# Reading the grip on an archaeal sliding clamp

The target, the DNA polymerase sliding clamp from Syntrophoarchaeum (possibly one domain of it): MLRRMMMFKSSIRTSVLRGAIDALLAVVDEARFNLKPDGVSVRAVDAANVAMVNLELSNSAFDTYSVDKDITIGLDLTKFLDLLKMGNPDSECEMVLQDSSRLKIKMGSLNYHISLLEPSTIKREPKVPEIELPGEVILKGADFRQGIKAAEAIGDYLVIGIETKPQEVFFMEAEGDVDKVRLELSRDDLFSISVVGEEYVRSMFSIEYLKEMGRVIAGADEVKLRIGNDFPIDISFRLGEGHVRYLLAPRIEAD

The starting binder, a 65-residue minibinder: MKKALEKIERLKKKKLSPRNKRRLKVLEKYYDEVEEDGEYGEEEIFPLKFFLKLLEIIEKEAEKQ

Predicted complex (target, then binder):
Amino acid sequence: MLRRMMMFKSSIRTSVLRGAIDALLAVVDEARFNLKPDGVSVRAVDAANVAMVNLELSNSAFDTYSVDKDITIGLDLTKFLDLLKMGNPDSECEMVLQDSSRLKIKMGSLNYHISLLEPSTIKREPKVPEIELPGEVILKGADFRQGIKAAEAIGDYLVIGIETKPQEVFFMEAEGDVDKVRLELSRDDLFSISVVGEEYVRSMFSIEYLKEMGRVIAGADEVKLRIGNDFPIDISFRLGEGHVRYLLAPRIEAD
Amino acid sequence: MKKALEKIERLKKKKLSPRNKRRLKVLEKYYDEVEEDGEYGEEEIFPLKFFLKLLEIIEKEAEKQ
């Protein structure tokens, strides 16, 4: 029996992989992929150091999944997504890594070999210190996207926060030269809402970043936001079989 | 990282707006956790650029007082 020297071999539904890659493209166009026995992970920061994306695909998201030891590969996400769009979304995407420079991909009758990027040419994975945030809200992904879309027509920045008096209200607010929009969701409109240790939380963010993330988030049944005062927002959700987390630094206004 | 914490301690002694006092408390917690880690260089830590900019703004506003 010929022993194949395969470093990595997997099979996953094409639509699942496309969704995961699309989520990464909201922040970066190339990334390091960590292939481990427990699954695939990515952690990447955009060139401006304003946004971070973390993707986790458990090995259970795959129909087959085999890797003997940890492997890191680099991928051009735009090329990879374009390739994945050529296949039937309901088909299986088979991936085989026989060496560190090329990835073999099969989708039905389509067979591809794509060149990998050298991981050292891709920005290093960030360390993100763990900081507890006072505000938390869980809402529909579509409702979060709605607030972003409404604000796109108004200005460049969106304030996101939670007020507690007289009652807990999640809000998204944008103000332009002459126009203003405010979306408000009360406890009855949300899966959960809380603020611990503060009377309110609010931070301001670039709509340019939020609109890219919002398009991905709209497909999520639930999104969890963790919010502080003048602090990066933590946005986490499931997208099919994948778990996605965005961290977005706020715009800071001087007094 | 050590320089940022020293600057934070100095700024805590100055008269700051309530907003900048809250910002400074968050910055202190952030840099304490980063320093405790010790494994990563400054460029590997996210969102360090944001926190450095925030510290700069607080310092400039304190000087105007």

Sliding clamps are ring-shaped proteins that hold DNA polymerase on its template. Everything below, structures and outcomes alike, is computed; nothing here was measured in an assay.

## The site

The binder meets the clamp with helix 2, helix 3 and the loop between them. The target offers a greasy surface, including F231, P232, P250 and I252, and a proline-bearing stretch from R124 to E132. Charged residues lie around these patches: D230, D255, E132 and E198 are acidic, R124 and K127 basic.

In the starting model, the binder's F46 sits among the target's V45, A51, M52 and L247, while its F50 rests against P232, A249, P250 and I252. Each round below makes one or more edits to the best design so far.

## Helix 2 beside F231 and D230

How does V26T + K64R, one edit on helix 2 and one on helix 3, change binding to the target? Enhanced binding is predicted, and the pair becomes the best design so far. T26 still touches the target's F231, as V26 did, perhaps because the two side chains are close in size. Position 64 has no lasting contact before or after. Nearby, the binder's R19 swaps a salt bridge with D230 for hydrogen bonds to Y200 and N229. The contacts don't show which edit matters.

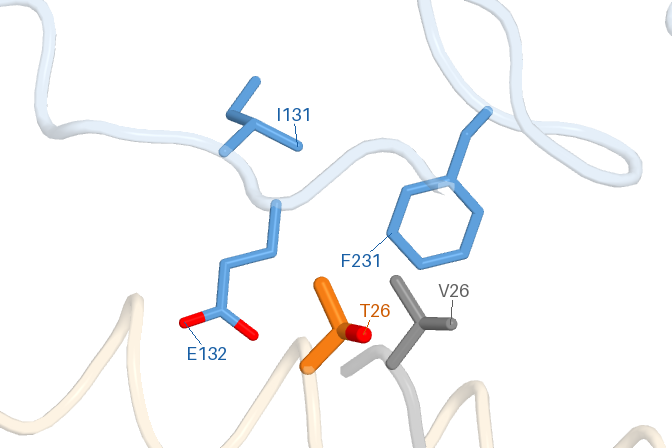
V26T in close-up, with the old side chain in gray, the new one in orange and the target's I131, E132 and F231 in blue. The close-ups each come from a single predicted structure, whose polar contacts are dashed; the discussion ignores those that don't recur across predictions.

Would R19Q + R23K, both on helix 2, strengthen how the binder grips the target? Yes, by a large margin in the prediction, and both edits are carried forward. Q19 keeps a hydrogen bond to the target's Y200 and still rests on N229, though R19's hydrogen bond to N229 is gone. K23 keeps the salt bridge with D230 and the contact with F231, as expected of a side chain that is still positive. That explains why little is lost, but not why so much is gained.

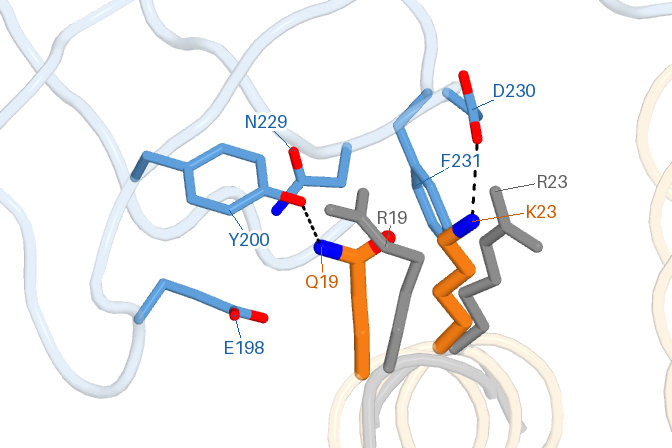
R19Q and R23K beside the target's E198, Y200, N229, D230 and F231.

## The F50 contact and the salt bridges at E132 and R124

Stronger or weaker: which word fits L11I + F50P? Weaker, by prediction, so the best design stays as it was. L11, on helix 1, has no lasting contact with the target in either form. On helix 3, F50 lies against P232, A249, P250 and I252, and P50 keeps only P250. The likely reason is size: proline has much less greasy surface to offer than phenylalanine.

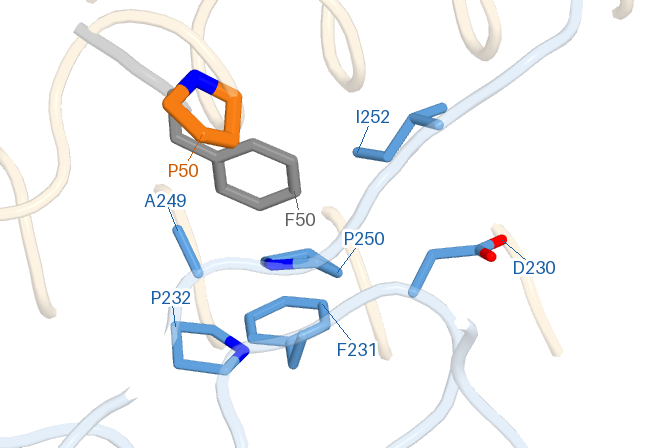
F50P with the target's D230, F231, P232, A249, P250 and I252.

How does binding fare with K29A + E44I, on helix 2 and in the loop? It is badly impaired in the prediction, and neither edit is kept. K29 had a salt bridge with the target's E132, and E44 had one with R124 plus a backbone pairing with K127. The model places neither new side chain with confidence, so their contacts can't be read. Losing the positive charge opposite E132 probably hurts, though the two edits can't be separated.

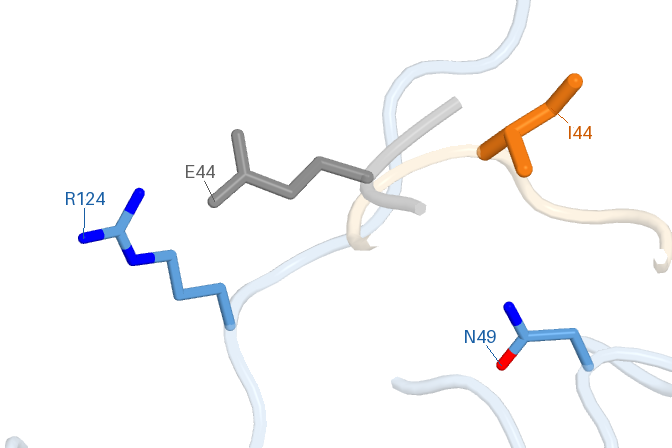
E44I with the target's N49 and R124.

## The Y200 end of helix 2 and the loop's F46

What does Q19Y + Y40S do to complex formation? The complex is predicted to be strongly disfavoured, and the edits are dropped. On helix 2, Y19 still rests against the target's Y200 and N229 but loses the hydrogen bond to Y200. In the loop, Y40 lay along K127, and S40 has no lasting contact. Serine is probably too small to replace that contact, but the round doesn't show how much each edit costs.

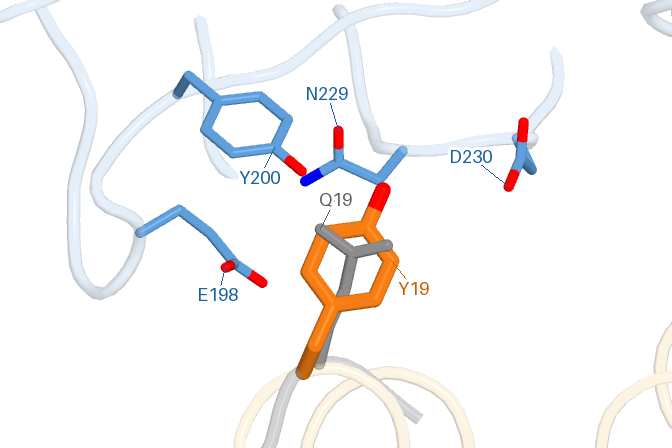
Q19Y beside the target's E198, Y200, N229 and D230.

What is the binding consequence of F46E + F50N, in the loop and on helix 3? Reduced binding is predicted, and the best design is unchanged. F46 was surrounded by the target's V45, N49, V50, A51, M52 and L247, and E46 keeps none of them. N50 holds on to P232 and P250 but loses A249 and I252. The binder's P47 and L48 pick up a few contacts, which don't make up the loss. A negative charge is probably a poor match for F46's greasy pocket.

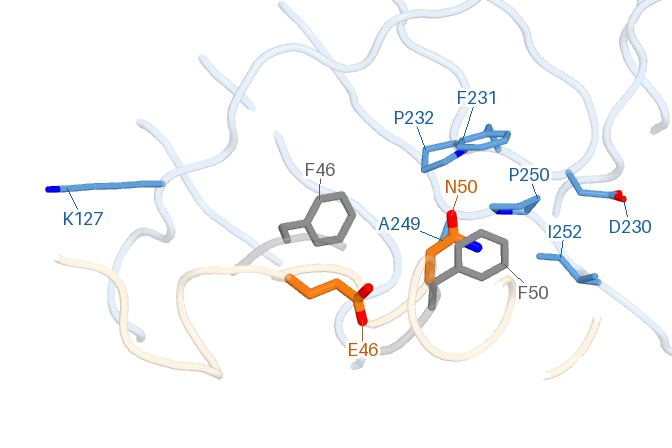
F46E and F50N with the target's K127, D230, F231, P232, A249, P250 and I252.

## Helix 3 and its neighbours

Would I45V + I57V + K60R, one loop edit and two on helix 3, tighten the grip? No, binding is predicted to stay roughly where it was, and the best design carries on without them. V45 still meets the target's P129 and adds K127, while V57 still meets I252. R60 only grazes A254, much as K60 only grazed D255. Valine is just slightly smaller than isoleucine and equally greasy, which may be why so little changes.

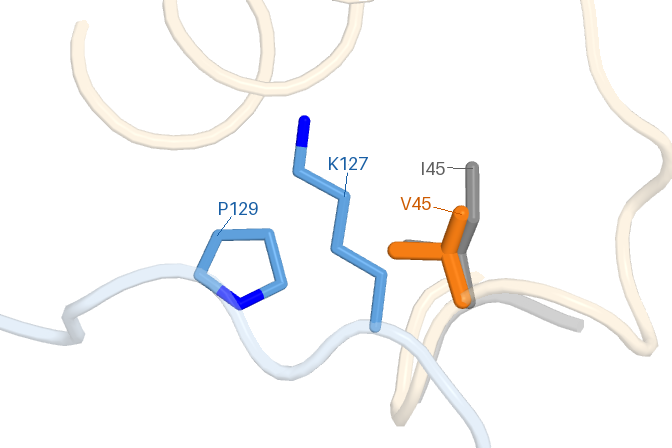
I45V beside the target's K127 and P129.

Is R22L + L54E, on helices 2 and 3, the stronger binder or the weaker? The weaker, according to the prediction, and it is set aside. R22 had a salt bridge with the target's E198 and a hydrogen bond to the backbone of G197; L22 merely rests against E198. E54 still touches F231 and I252, but now sits close to D230. Two negative charges near each other probably repel, although the lost salt bridge at position 22 may count as well.

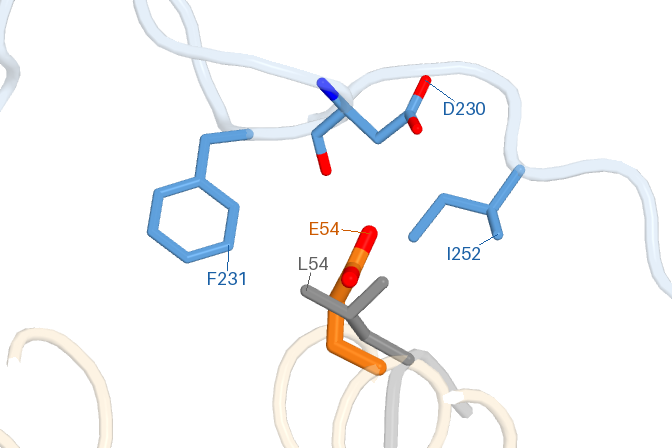
L54E with the target's D230, F231 and I252.

How would binding respond to F51M + L52K + K60R, all on helix 3? Improved binding is predicted, and this trio becomes the best design so far. M51 keeps F51's contacts with the target's I131, F231 and P232, and position 52 has no lasting contact either way. R60 now forms a salt bridge with D255, a plausible source of the gain. Still, three edits came together, and K60R in its earlier combination neither made that bridge nor helped.

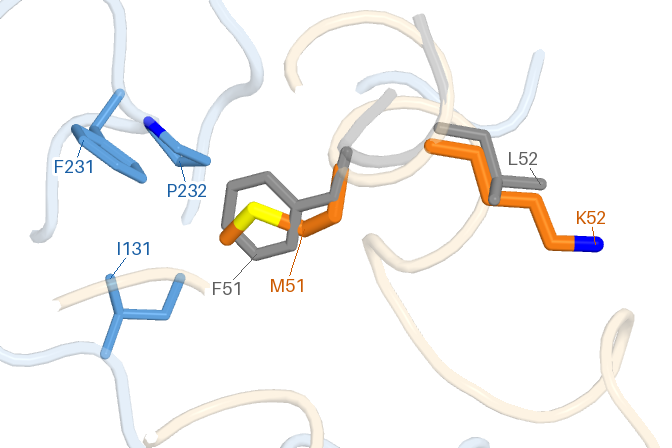
F51M and L52K with the target's I131, F231 and P232.

## E33 and the stretch from K127 to E130

What should K23R + E33F + E44P, two helix 2 edits and one in the loop, do to the complex? It is predicted to be strongly disfavoured, and the best design stands. R23 keeps the salt bridge with the target's D230, while P44 loses the one with R124. E33 used its backbone to hydrogen-bond K127 and its side chain to reach the backbone of E130; F33 has only packing against V128 and P129. Phenylalanine's nonpolar side chain can't replace the hydrogen bond to E130, which may be part of the cost.

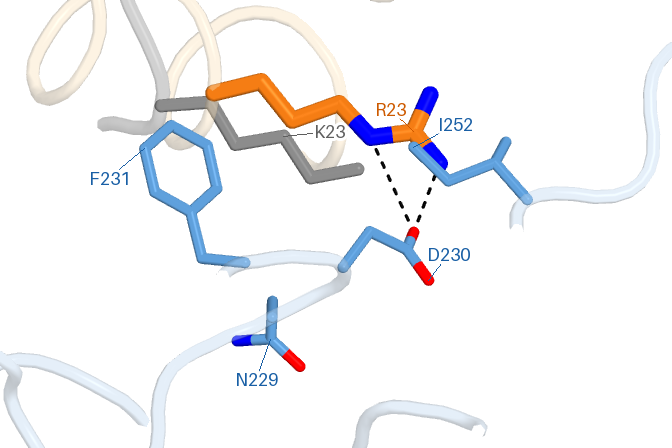
K23R beside the target's N229, D230, F231 and I252.

And what of Q19F + E33P, both on helix 2? Much reduced binding is predicted, so neither is kept. F19 only brushes the target's Y200 and N229, without Q19's hydrogen bond. P33 has no lasting contact where E33 had hydrogen bonds to K127 and E130. Proline's side chain is nonpolar too, so the loss at E130 again looks costly, but position 19 changed in the same round.

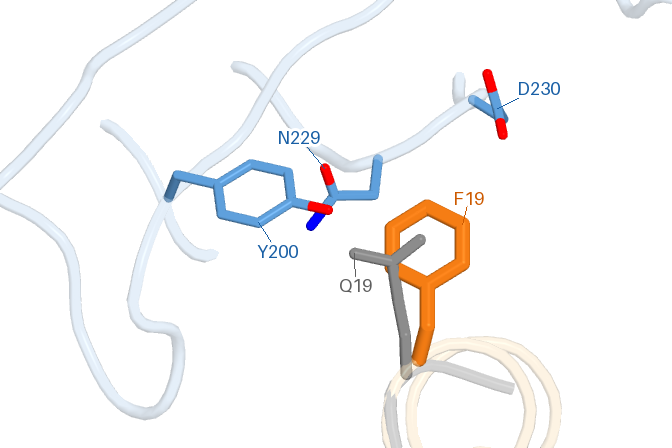
Q19F with the target's Y200, N229 and D230.

Would E33M + F50W + R60Y, one edit on helix 2 and two on helix 3, hold the target more firmly? No, the grip is predicted to be far weaker, and the best design doesn't change. M33 touches P129 and E130 but makes no hydrogen bonds. W50 gains one to the backbone of D230, yet loses A249 and I252. Y60 rests on A254 and gives up the salt bridge with D255, which an uncharged tyrosine can't form. The separate costs remain unknown.

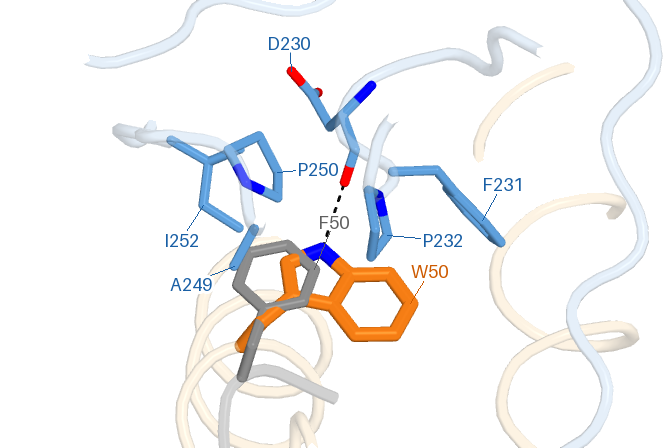
F50W with the target's D230, F231, P232, A249, P250 and I252.

## Leucines at F231 and the loop's outer edge

Which is L27M + L54F, on helices 2 and 3: stronger or weaker? Much weaker, in the prediction, and it goes no further. M27 still touches the target's F231, and F54 even adds D230 and I252. Meanwhile the binder's F50 loses P232 and P250. The bulkier ring at position 54 may crowd F50 out of place, though that is only an inference.

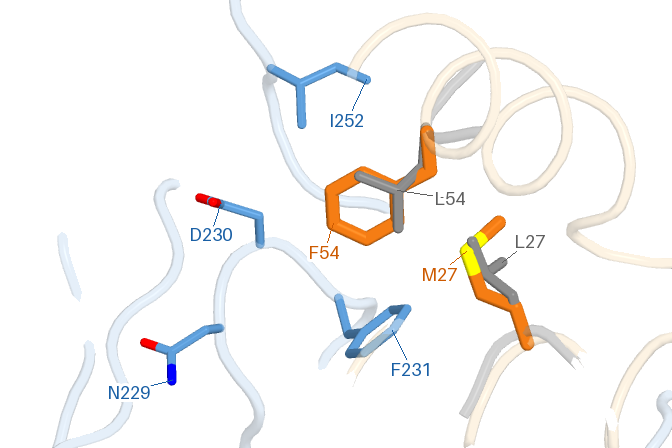
L27M and L54F beside the target's N229, D230, F231 and I252.

How does V34M + E44D, on helix 2 and in the loop, affect binding? It is predicted to be about unchanged, so the best design stays. M34 still rests on the target's P129. D44 keeps both the salt bridge with R124 and the backbone pairing with K127, as its unchanged charge would allow.

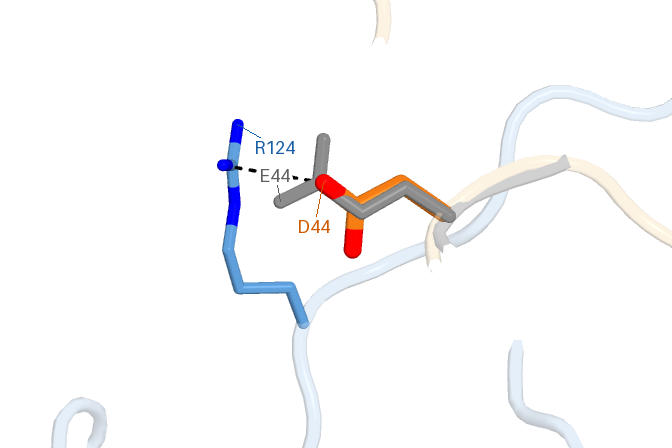
E44D with the target's R124.

## Small changes across the helices and loop

Does A4T + Q19L + I57V, one edit on each helix, favour the complex? It is predicted to leave complex formation about as it was, and nothing is carried forward. Position 4 has no lasting contact. L19 loses the hydrogen bond to the target's Y200 but still rests on N229, and V57 only skims I252. The hydrogen bond to Y200 may therefore matter less than it seems.

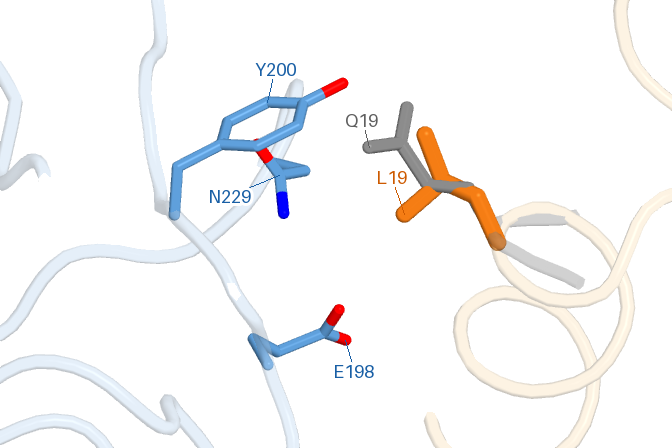
Q19L beside the target's E198, Y200 and N229.

What is the upshot of Y31F + I45V, on helix 2 and in the loop? Nearly unaltered binding is predicted, and the best design remains. Position 31 has no lasting contact, and V45 keeps its place against the target's P129, being nearly as large and just as greasy. The binder's E44 loses its salt bridge with R124 here, with no clear penalty.

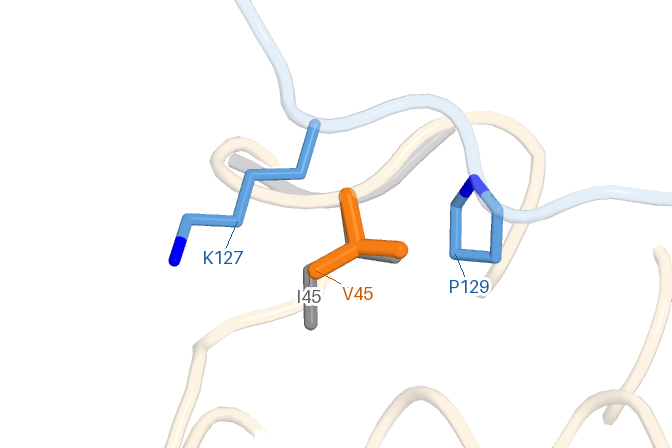
I45V with the target's K127 and P129.

Would L27A + K29E + Y40F, two edits on helix 2 and one in the loop, improve the hold? No, it is predicted to be far weaker, and the edits are rejected. A27 no longer reaches the target's F231, and F40 still rests on K127. E29 puts a negative charge near E132, where K29 had a salt bridge. Repulsion there is a likely cost, but the lost leucine contact may add to it.

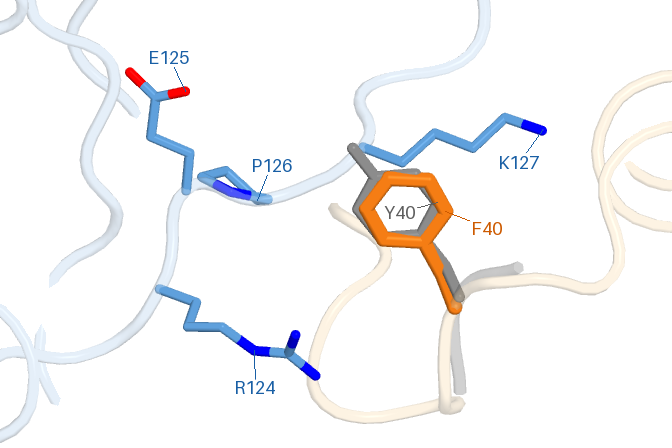
Y40F beside the target's R124, E125, P126 and K127.

## What this target wants from a binder

The best design overall carries V26T, K64R, R19Q, R23K, F51M, L52K and K60R, and is predicted to bind far better than the start: MKKALEKIERLKKKKLSPQNKRKLKTLEKYYDEVEEDGEYGEEEIFPLKFMKKLLEIIEREAERQ

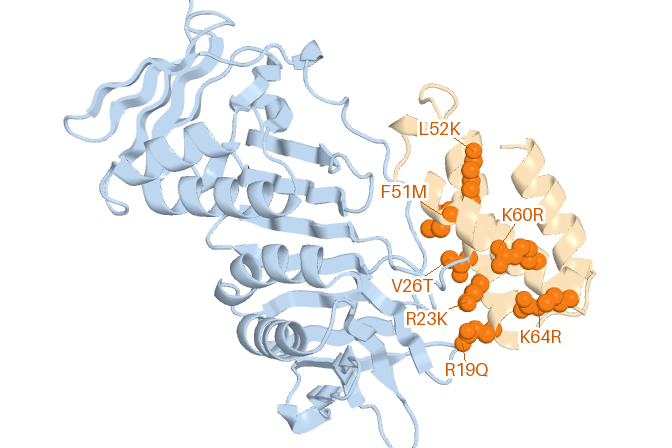
The whole complex, with the target in pale blue, the binder in pale orange and the side chains that differ from the start as orange spheres.

The predictions favor large greasy side chains at the centre: F46 in the pocket around the target's V45 and L247, and F50 against P232, A249, P250 and I252. Every replacement tried at F50 came in a losing round, even tryptophan. L27 and L54, which meet F231, also look best left as leucine. M51 serves well beside them.

Around that core, charge should oppose charge. Positive side chains suit positions 22, 23, 29 and 60, facing the target's E198, D230, E132 and D255. Negative charge near D230 or E132 is best avoided. E33 deserves protection, since all three replacements came in rounds with large predicted losses, though never alone.

Other positions are more forgiving. Valine at 45 or 57, methionine at 34 and aspartate at 44 cost little in the predictions. Position 19 appears to accept glutamine or leucine, while both aromatic replacements came in losing rounds. Because most edits were tried in groups, these are leanings to test one at a time.